Nanobody substitutions against ribosomal protein bS20

The surface the nanobody covers is mostly helical and rich in arginine and lysine, with a few hydrophobic side chains among the charges. It belongs to the small ribosomal subunit protein bS20 from a Gammaproteobacteria bacterium. All structures here are computed, and every effect on binding is a model's judgment of the predicted interface, with nothing measured.

Target: MSSLSRPMANIQSAKKRSRQANSRNALKSSQRASIRTMIKSVEEAINQKDSSKAKDLFASAQKALDKLANKKVLPKNKVARQKSRLSNSIKKLG

Starting nanobody: QVQLQESGGGLVQAGGSLKLSCTASGLFSGFEDVGWFRQIARKKREFVASIDSGDGSTNYLDSVKGRFIISRDDAKNTLYLQMNSLKPEDTAVYYCAARKTVGYLEREEDVDYWGQGTQVTVSS

Modelled complex:
């Protein structure tokens, strides 16, 4: 009758169960869309193997990511992970 | 290329339950946000639920809160959507969705990778 299983991802904390208030802020949504566009430009330069362009675009994206982390639009650990992933991808271009 | 594959859709009577699954060609832990959208006929795909890959926090469409439960099993590399107390208005094609870049799944534009979709039909 009753289920014995529980969703594992929902056990951690009350903050982990609801982030709707953060996501519905129109200003924060616009800022997240803007940074997404910048990140996609870095990724496109990486796909084209244009190391110089990728490095220049990454410098701008990094500044924007740090600004959003300081404003608490994005969590600091998410920003750090995104920067690390992009940096590593650019490094592999040689 | 990331490929997402849904399963578990079908026909169910109102008040019933279904559990959707989604598998990926890469690890779900490698995405920033993963979740489910649905397309009700002739409308754009609407957000249903998401789960953050970093801290496991969840978000739900208001009309499904308390009825739908998103979860992830990293050992099986599978994303789930448990759908309870289904209503005819939940009838839709359900899509697994993933976002690679920093941020959250909130809108159709936020999605980097889509699944093929699985039909859920709730009869009255």
């Amino acid at each position: 009758m009753s289920s014995l299983s529980r969703p594992m991802a929902n056990i951690q904390s009350a903050k982990k169960r609801s982030r709707q208030a953060n996501s519905r802020n129109a200003l924060k949504s616009s800022q997240r869309a803007s940074i997404r566009t910048m990140i996609k430009s870095v990724e496109e330069a990486i796909n084209q193997k244009d190391s110089s362009k990728a490095k220049d675009l990454f410098a701008s994206a990094q500044k924007a990511l740090d600004k959003l982390a300081n404003k608490k639009v994005l969590p600091k650990n998410k920003v750090a992970r995104q920067k690390s992933r992009l940096s590593n991808s650019i490094k592999k271009l040689g | 290329q990331v490929q997402l594959q849904e399963s578990g859709g079908g026909l169910v009577q109102a008040g019933g339950s279904l559990k959707l699954s989604c598998t990926a060609s890469g690890l779900f832990s490698g995405f920033e946000d993963v979740g489910w959208f649905r397309q009700i006929a002739r409308k754009k795909r609407e957000f249903v639920a998401s789960i953050d890959s970093g801290d496991g926090s969840t978000n739900y469409l208001d009309s499904v809160k308390g009825r739908f439960i998103i979860s992830r099993d990293d050992a099986k590399n599978t994303l789930y959507l448990q759908m309870n107390s289904l209503k005819p208005e939940d009838t839709a094609v359900y899509y697994c969705a993933a976002r690679k870049t920093v941020g959250y799944l909130e809108r159709e534009e936020d999605v980097d990778y889509w699944g093929q979709g699985t039909q859920v039909t709730v009869s009255s």

Numbering runs sequentially along each chain and follows no antibody scheme. At the start, nanobody Glu32 in the CDR1 loop and Asp52 in CDR2 pair with a basic patch around target Lys78, while CDR3 reaches across to target Arg32, Arg36 and Ile39. Each round makes substitutions in the incumbent, the best nanobody so far, and is compared with it.

Round 1 changes glutamate 109 to glycine in CDR3, where the glutamate has a backbone hydrogen bond with target Arg36. Predicted affinity is higher, and the variant becomes the incumbent. Gly109 keeps that bond, and the nanobody settles differently, its Lys100 gaining a backbone hydrogen bond with target Arg85. The side chain seems dispensable, and glycine's flexibility may help the loop fit.

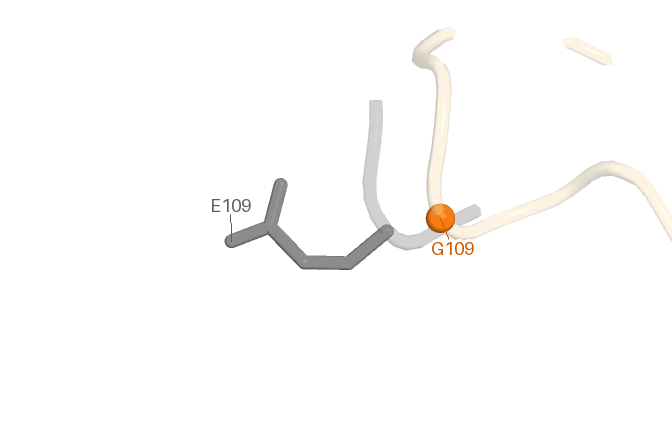
Glutamate 109 to glycine, with no target residue near enough to draw; close-ups show old side chains in gray, new ones in orange and target residues in blue. The close-ups each come from a single predicted structure, whose polar contacts are dashed; the text goes by what most predictions agree on, which may be fewer bonds.

Round 2 combines glutamate 32 to aspartate, arginine 99 to lysine and glutamate 106 to aspartate. In CDR1, Glu32 forms salt bridges with target Lys78, Arg81 and Arg85. In CDR3, Arg99 sits near the like-charged target Arg36, and Glu106 pairs with target Arg32. The set is predicted to be very harmful, and the model cannot place the nanobody reliably. Every charge is conserved, so reach or shape probably matters, though no single substitution can be blamed.

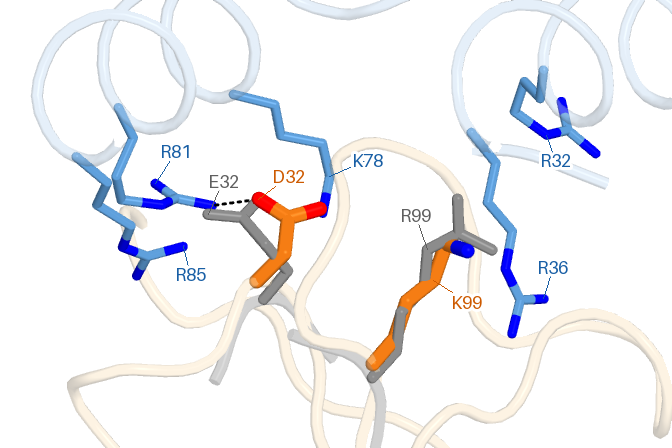
Glutamate 32 to aspartate and arginine 99 to lysine, with target Arg32, Arg36, Lys78, Arg81 and Arg85.

Round 3 takes arginine 107 to tyrosine, replacing a CDR3 residue that hydrogen-bonds to target Ser29. The variant is less likely to bind, by the model. Tyrosine finds no lasting partner, and as the nanobody moves, its Thr101 loses a hydrogen bond to target Arg36. Arginine's long, flexible hydrogen-bond donor may help position the loop.

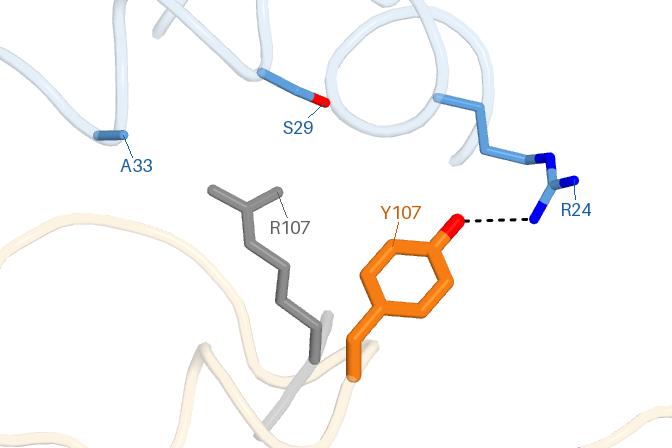
Arginine 107 to tyrosine, with target Arg24, Ser29 and Ala33.

Round 4 brings together glutamate 32 to asparagine, threonine 101 to phenylalanine and aspartate 110 to glycine. Glu32 holds the target's basic patch. In CDR3, Thr101 hydrogen-bonds to target Arg36 and rests against Ile39, while Asp110 has a backbone hydrogen bond with that arginine. Predicted affinity is lower. Asn32 hydrogen-bonds to target Arg81 but cannot form salt bridges, Phe101 lies against target Ile39, Lys40 and Glu43, and Gly110 loses contact. The missing acids are plausible causes, but the effects are entangled.

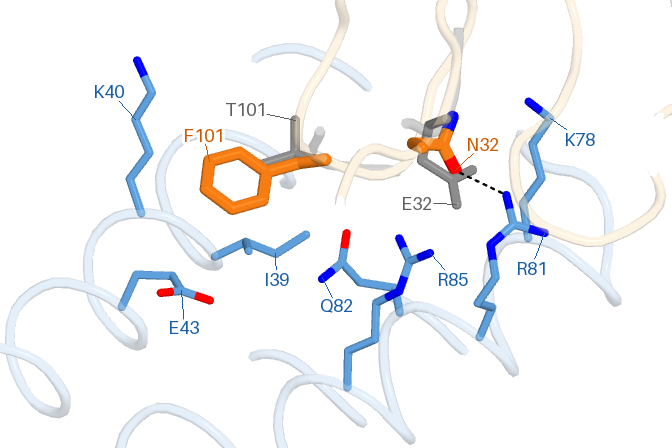
Threonine 101 to phenylalanine and glutamate 32 to asparagine, with target residues including Ile39, Lys40, Lys78 and Arg81.

Round 5 changes asparagine 59 to threonine in CDR2, where the asparagine only grazes target Ser18 and Arg19. The substitution is predicted to be harmful. Thr59 has no consistent contact, and the nanobody repositions, losing the backbone hydrogen bond between its Glu32 and target Lys78. The faint contacts at position 59 do little to explain this.

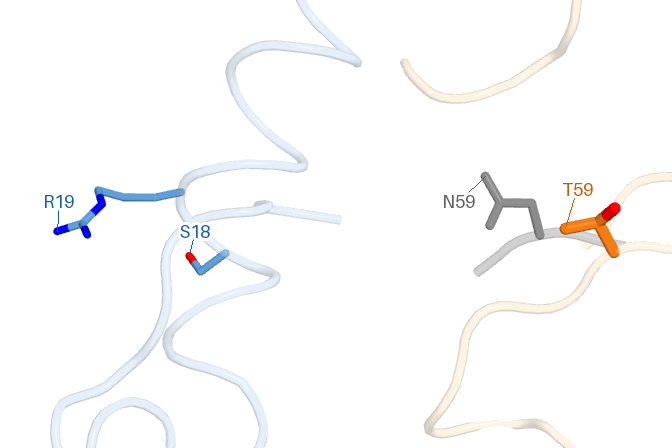
Asparagine 59 to threonine, with target Ser18 and Arg19.

Round 6 takes glycine 109 to arginine, at the position with a backbone hydrogen bond to target Arg36. By the model, the variant is less likely to bind, and its placement is uncertain. Arginine may restrict the loop while bringing positive charge toward an already positive surface.

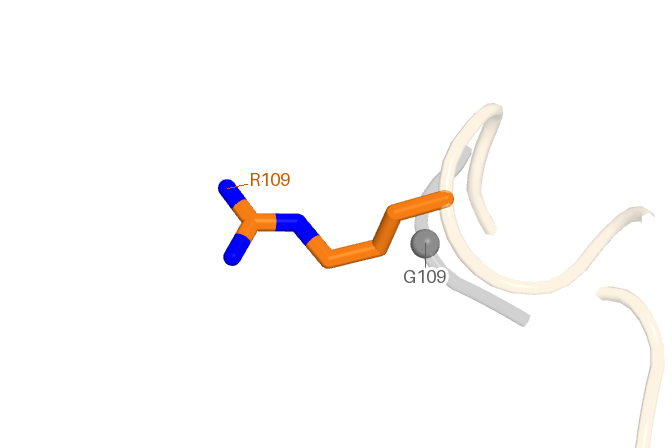
Glycine 109 to arginine, with no target residue close enough to show.

In round 7, glutamate 106 to tyrosine replaces the salt-bridge partner of target Arg32. Predicted affinity comes out lower. Tyr106 makes no stable contact and the nanobody sits differently, suggesting that a neutral ring cannot stand in for the charge pair.

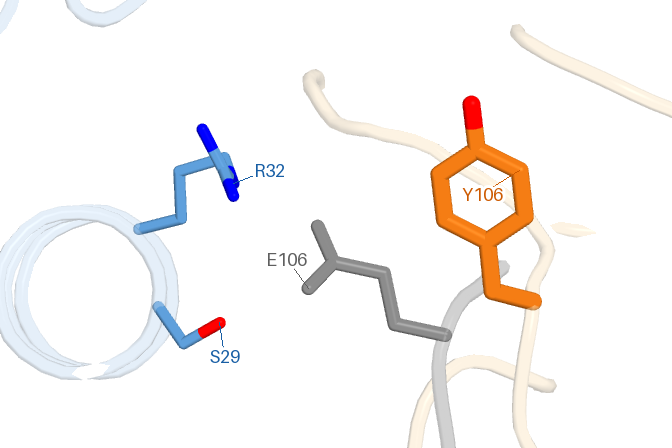
Glutamate 106 to tyrosine, with target Ser29 and Arg32.

Round 8 tries valine 102 to isoleucine. This CDR3 valine nestles against target Leu74, Lys78 and Gln82, with a backbone hydrogen bond to the glutamine. Predicted affinity is much lower, and no dependable binding arrangement emerges. Isoleucine is only one carbon larger, so the site probably has very little spare room.

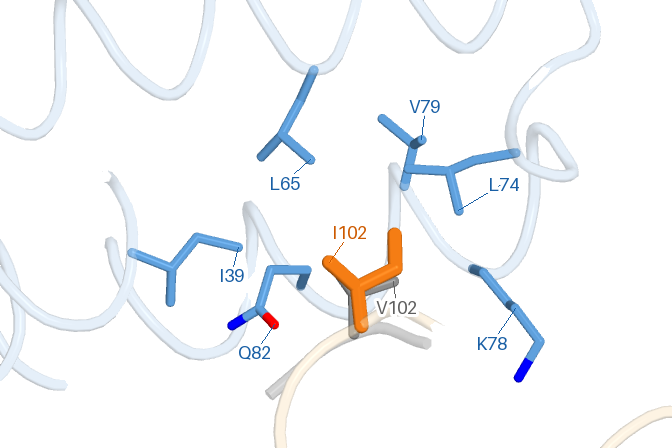
Valine 102 to isoleucine, with target Ile39, Leu65, Leu74, Lys78, Val79 and Gln82.

Round 9 changes arginine 107 to leucine, again at the residue that hydrogen-bonds to target Ser29. This is predicted to be harmful. Like tyrosine, leucine fails to engage the target, and the link from nanobody Thr101 to target Arg36 disappears. Both results suggest that arginine's polar reach is useful here.

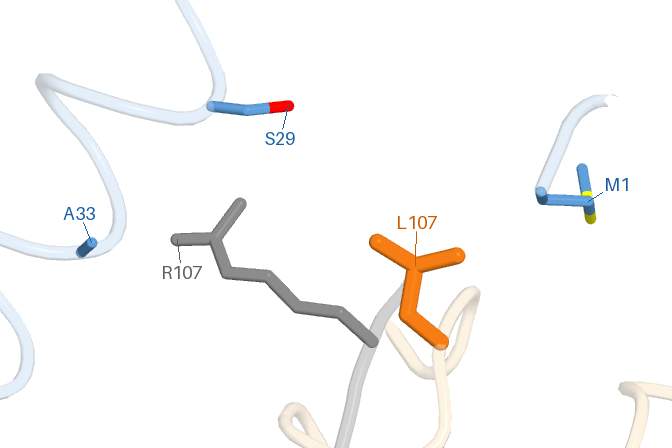
Arginine 107 to leucine, with target Met1, Ser29 and Ala33.

Round 10 combines asparagine 59 to aspartate, glycine 109 to leucine and valine 111 to alanine. Asn59 brushes target Ser18 and Arg19, while Gly109 and Val111 in CDR3 have backbone hydrogen bonds with target Arg36. The model finds this variant less likely to bind. Asp59 only skims target Lys16 and Arg19, Leu109 keeps its backbone bond, and Ala111 loses its own. A less well seated CDR3 could be responsible, but the substitutions cannot be separated.

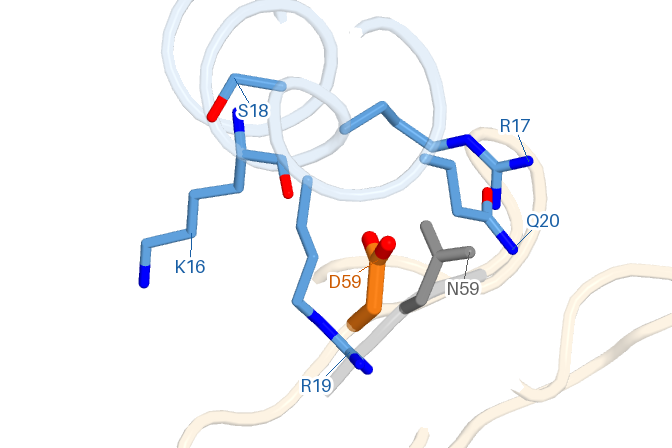
Asparagine 59 to aspartate, with target Lys16, Arg17, Ser18, Arg19 and Gln20.

Round 11 takes aspartate 110 to tyrosine, where the aspartate has a backbone hydrogen bond with target Arg36. Predicted affinity is far lower, and the model settles on no clear complex. The ring may crowd the target's helix, and it removes a negative charge beside the arginine.

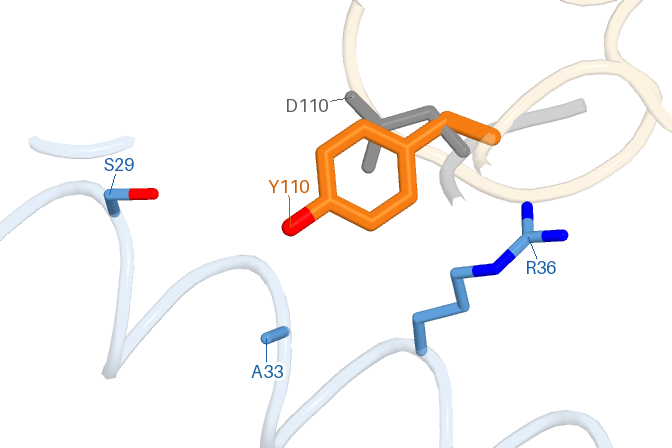
Aspartate 110 to tyrosine, with target Ser29, Ala33 and Arg36.

Round 12 tests arginine 99 to lysine alone, at the position close to target Arg36. The substitution is predicted to be very harmful, leaving no trustworthy placement, so it could by itself account for round 2. Lysine keeps the like-charge pairing, and its more concentrated charge may be harder to accommodate, but the contacts do not settle the reason.

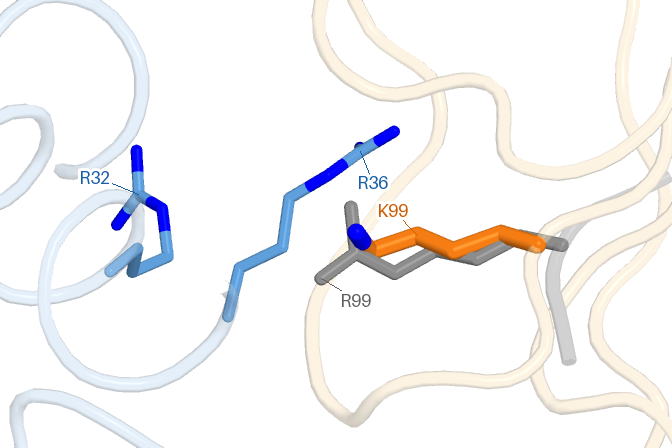
Arginine 99 to lysine, with target Arg32 and Arg36.

Round 13 makes glycine 103 to tyrosine, glutamate 106 to lysine and aspartate 110 to glutamate, all in CDR3. Gly103 lightly contacts target Leu74 and Lys78, Glu106 pairs with target Arg32, and Asp110 has its backbone bond with target Arg36. The variant is much less likely to bind, by the model, which cannot dock it with any certainty. Charge reversal opposite target Arg32 is one suspect, and added bulk at the other positions is another.

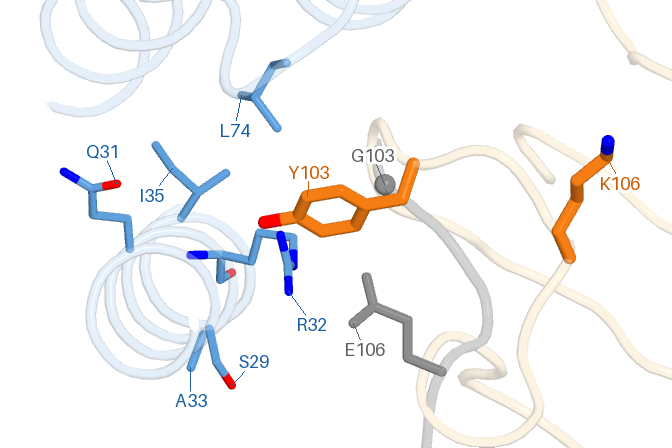
Glycine 103 to tyrosine and glutamate 106 to lysine, with target residues including Arg32, Ile35 and Leu74.

Round 14 isolates threonine 101 to phenylalanine, replacing the residue that hydrogen-bonds to target Arg36 and touches Ile39. Predicted affinity is lower. The ring spreads over target Arg36, Ile39, Lys40 and Glu43, but the nanobody is displaced, and its Glu32, Lys100 and Asp110 lose backbone hydrogen bonds to the target. A large, rigid ring seems to gain local contact at the expense of the fit elsewhere.

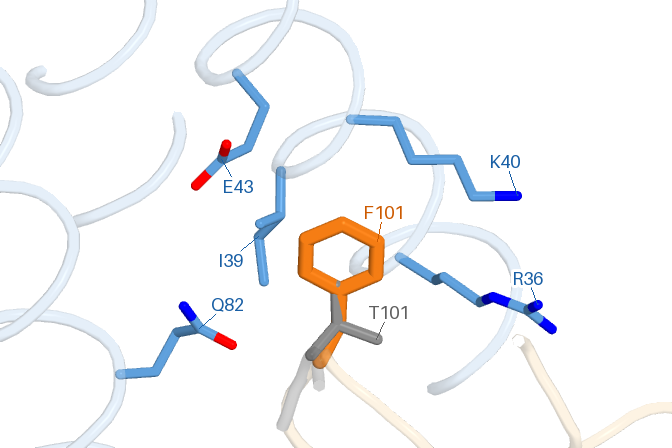
Threonine 101 to phenylalanine, with target Arg36, Ile39, Lys40, Glu43 and Gln82.

Round 15 changes tyrosine 104 to glutamate in CDR3, where the ring lies against target Arg32, Pro75 and Lys78. This is predicted to be severely harmful, and the complex is left undefined. Although an acid complements the nearby charges, it probably cannot replace a flat face against proline and the long stems of arginine and lysine.

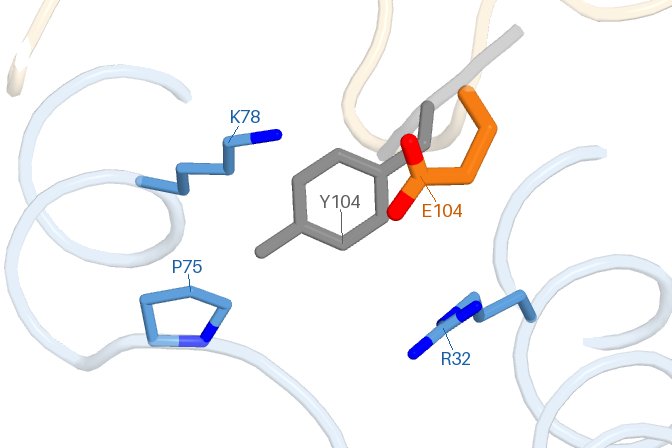
Tyrosine 104 to glutamate, with target Arg32, Pro75 and Lys78.

Round 16 tries tyrosine 104 to arginine, among the same target neighbors. Predicted affinity is again much lower, with no reliable placement. Since either charge fares badly, the loss of the aromatic ring is the likeliest shared cause.

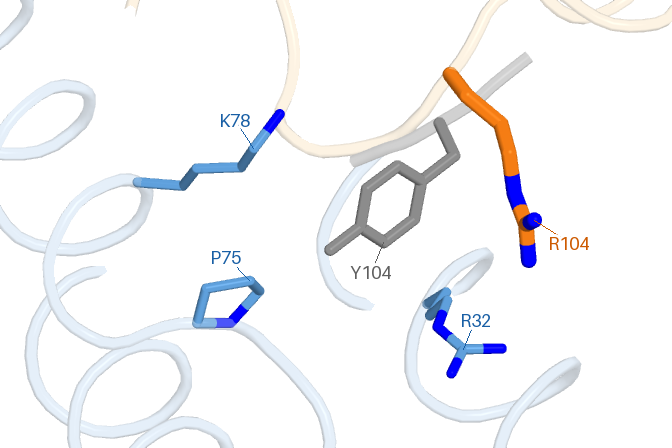
Tyrosine 104 to arginine, with target Arg32, Pro75 and Lys78.

In round 17, glutamate 32 to arginine replaces the acid that bridges target Lys78, Arg81 and Arg85. By the model, binding is far less likely, and the nanobody's position is unresolved. Attraction to the basic patch presumably turns into repulsion.

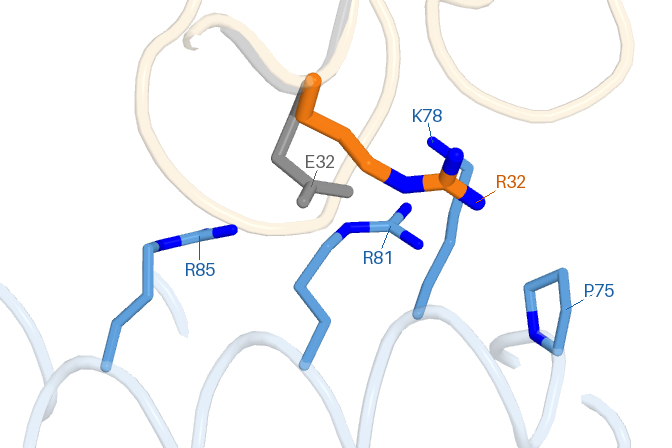
Glutamate 32 to arginine, with the variant overlaid on the earlier design's pose beside target Pro75, Lys78, Arg81 and Arg85.

Round 18 takes glycine 54 to aspartate in CDR2, where the glycine has no regular contact with the target. Predicted affinity is much higher, and this variant becomes the incumbent. Asp54 hydrogen-bonds to target Asn77 and forms salt bridges with Lys78 and Arg81. The gain probably comes from placing another acid at the basic patch without giving up a useful side chain.

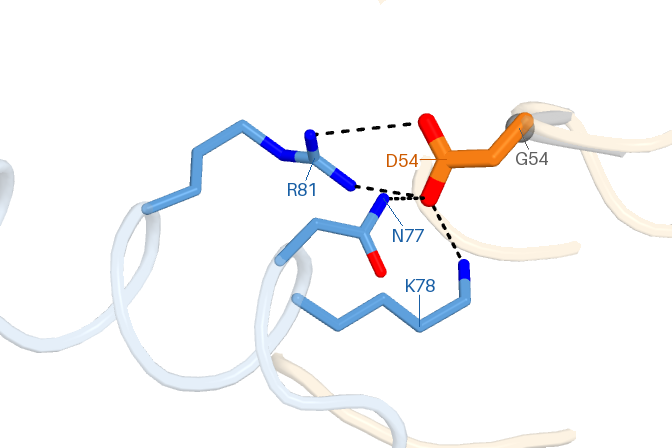
Glycine 54 to aspartate, with the old nanobody overlaid on the new pose beside target Asn77, Lys78 and Arg81.

Round 19 combines serine 57 to threonine, arginine 99 to leucine and threonine 101 to leucine. Ser57 in CDR2 hydrogen-bonds to target Arg19, Arg99 lies near target Arg36, and Thr101 hydrogen-bonds to that same Arg36. The set is predicted to be helpful and becomes the incumbent. Thr57 loses contact, Leu99 just reaches target Arg36, and Leu101 rests against target Arg36, Ile39 and Lys40. As the nanobody resettles, its Asp110 takes over from its Asp112 in a salt bridge with target Arg36. Relief of repulsion and a hydrophobic side chain smaller than phenylalanine may both contribute, but none of these substitutions is tested alone.

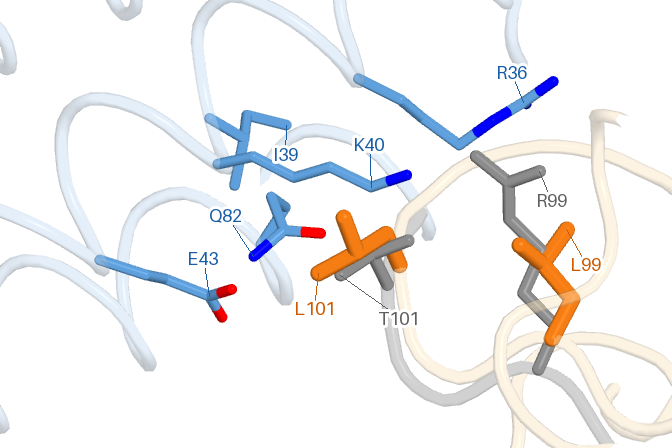
Threonine 101 to leucine and arginine 99 to leucine, with target Arg36, Ile39, Lys40, Glu43 and Gln82.

That incumbent is the best design overall, carrying Asp54, Thr57, Leu99, Leu101 and Gly109. Its predicted affinity is much higher than the starting nanobody's, and the model is confident in its interface.

Final nanobody: QVQLQESGGGLVQAGGSLKLSCTASGLFSGFEDVGWFRQIARKKREFVASIDSDDGTTNYLDSVKGRFIISRDDAKNTLYLQMNSLKPEDTAVYYCAALKLVGYLEREGDVDYWGQGTQVTVSS

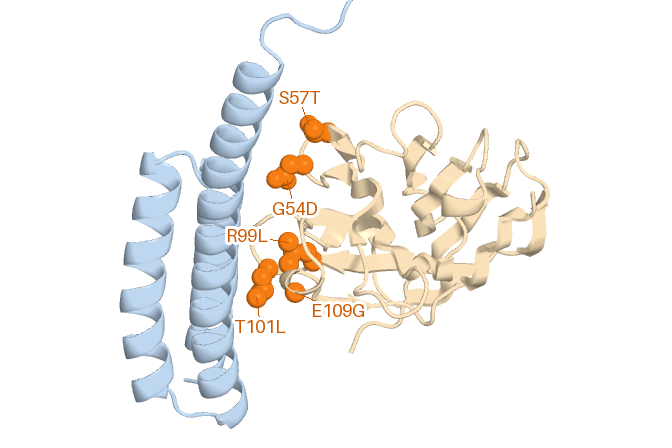
The whole final complex, with the target in pale blue, the nanobody in pale orange and side chains that differ from the start as orange spheres.

The predictions favor a binder that meets this target's positive charges with well-placed acids. Nanobody Glu32, Asp52 and Asp54 serve the patch formed by target Lys78, Arg81 and Arg85, while nanobody Glu106 pairs with target Arg32 and nanobody Asp110 with target Arg36. Between these sites, the model prefers close-fitting side chains: a small valine at 102 against target Leu74 and Gln82, and an aromatic ring at 104 against target Arg32, Pro75 and Lys78. It also favors arginine at 107 near target Ser29 and glycine at 109. Leucines at 99 and 101 appear to suit the area around target Arg36 and Ile39, though they are supported only as part of a combination.

The predictions argue against removing or reversing the interface acids, putting a charge in place of nanobody Tyr104, enlarging Val102, or placing rings at 101 and 110. Even conservative substitutions need care, since lysine at 99 and isoleucine at 102 each bring a large predicted loss.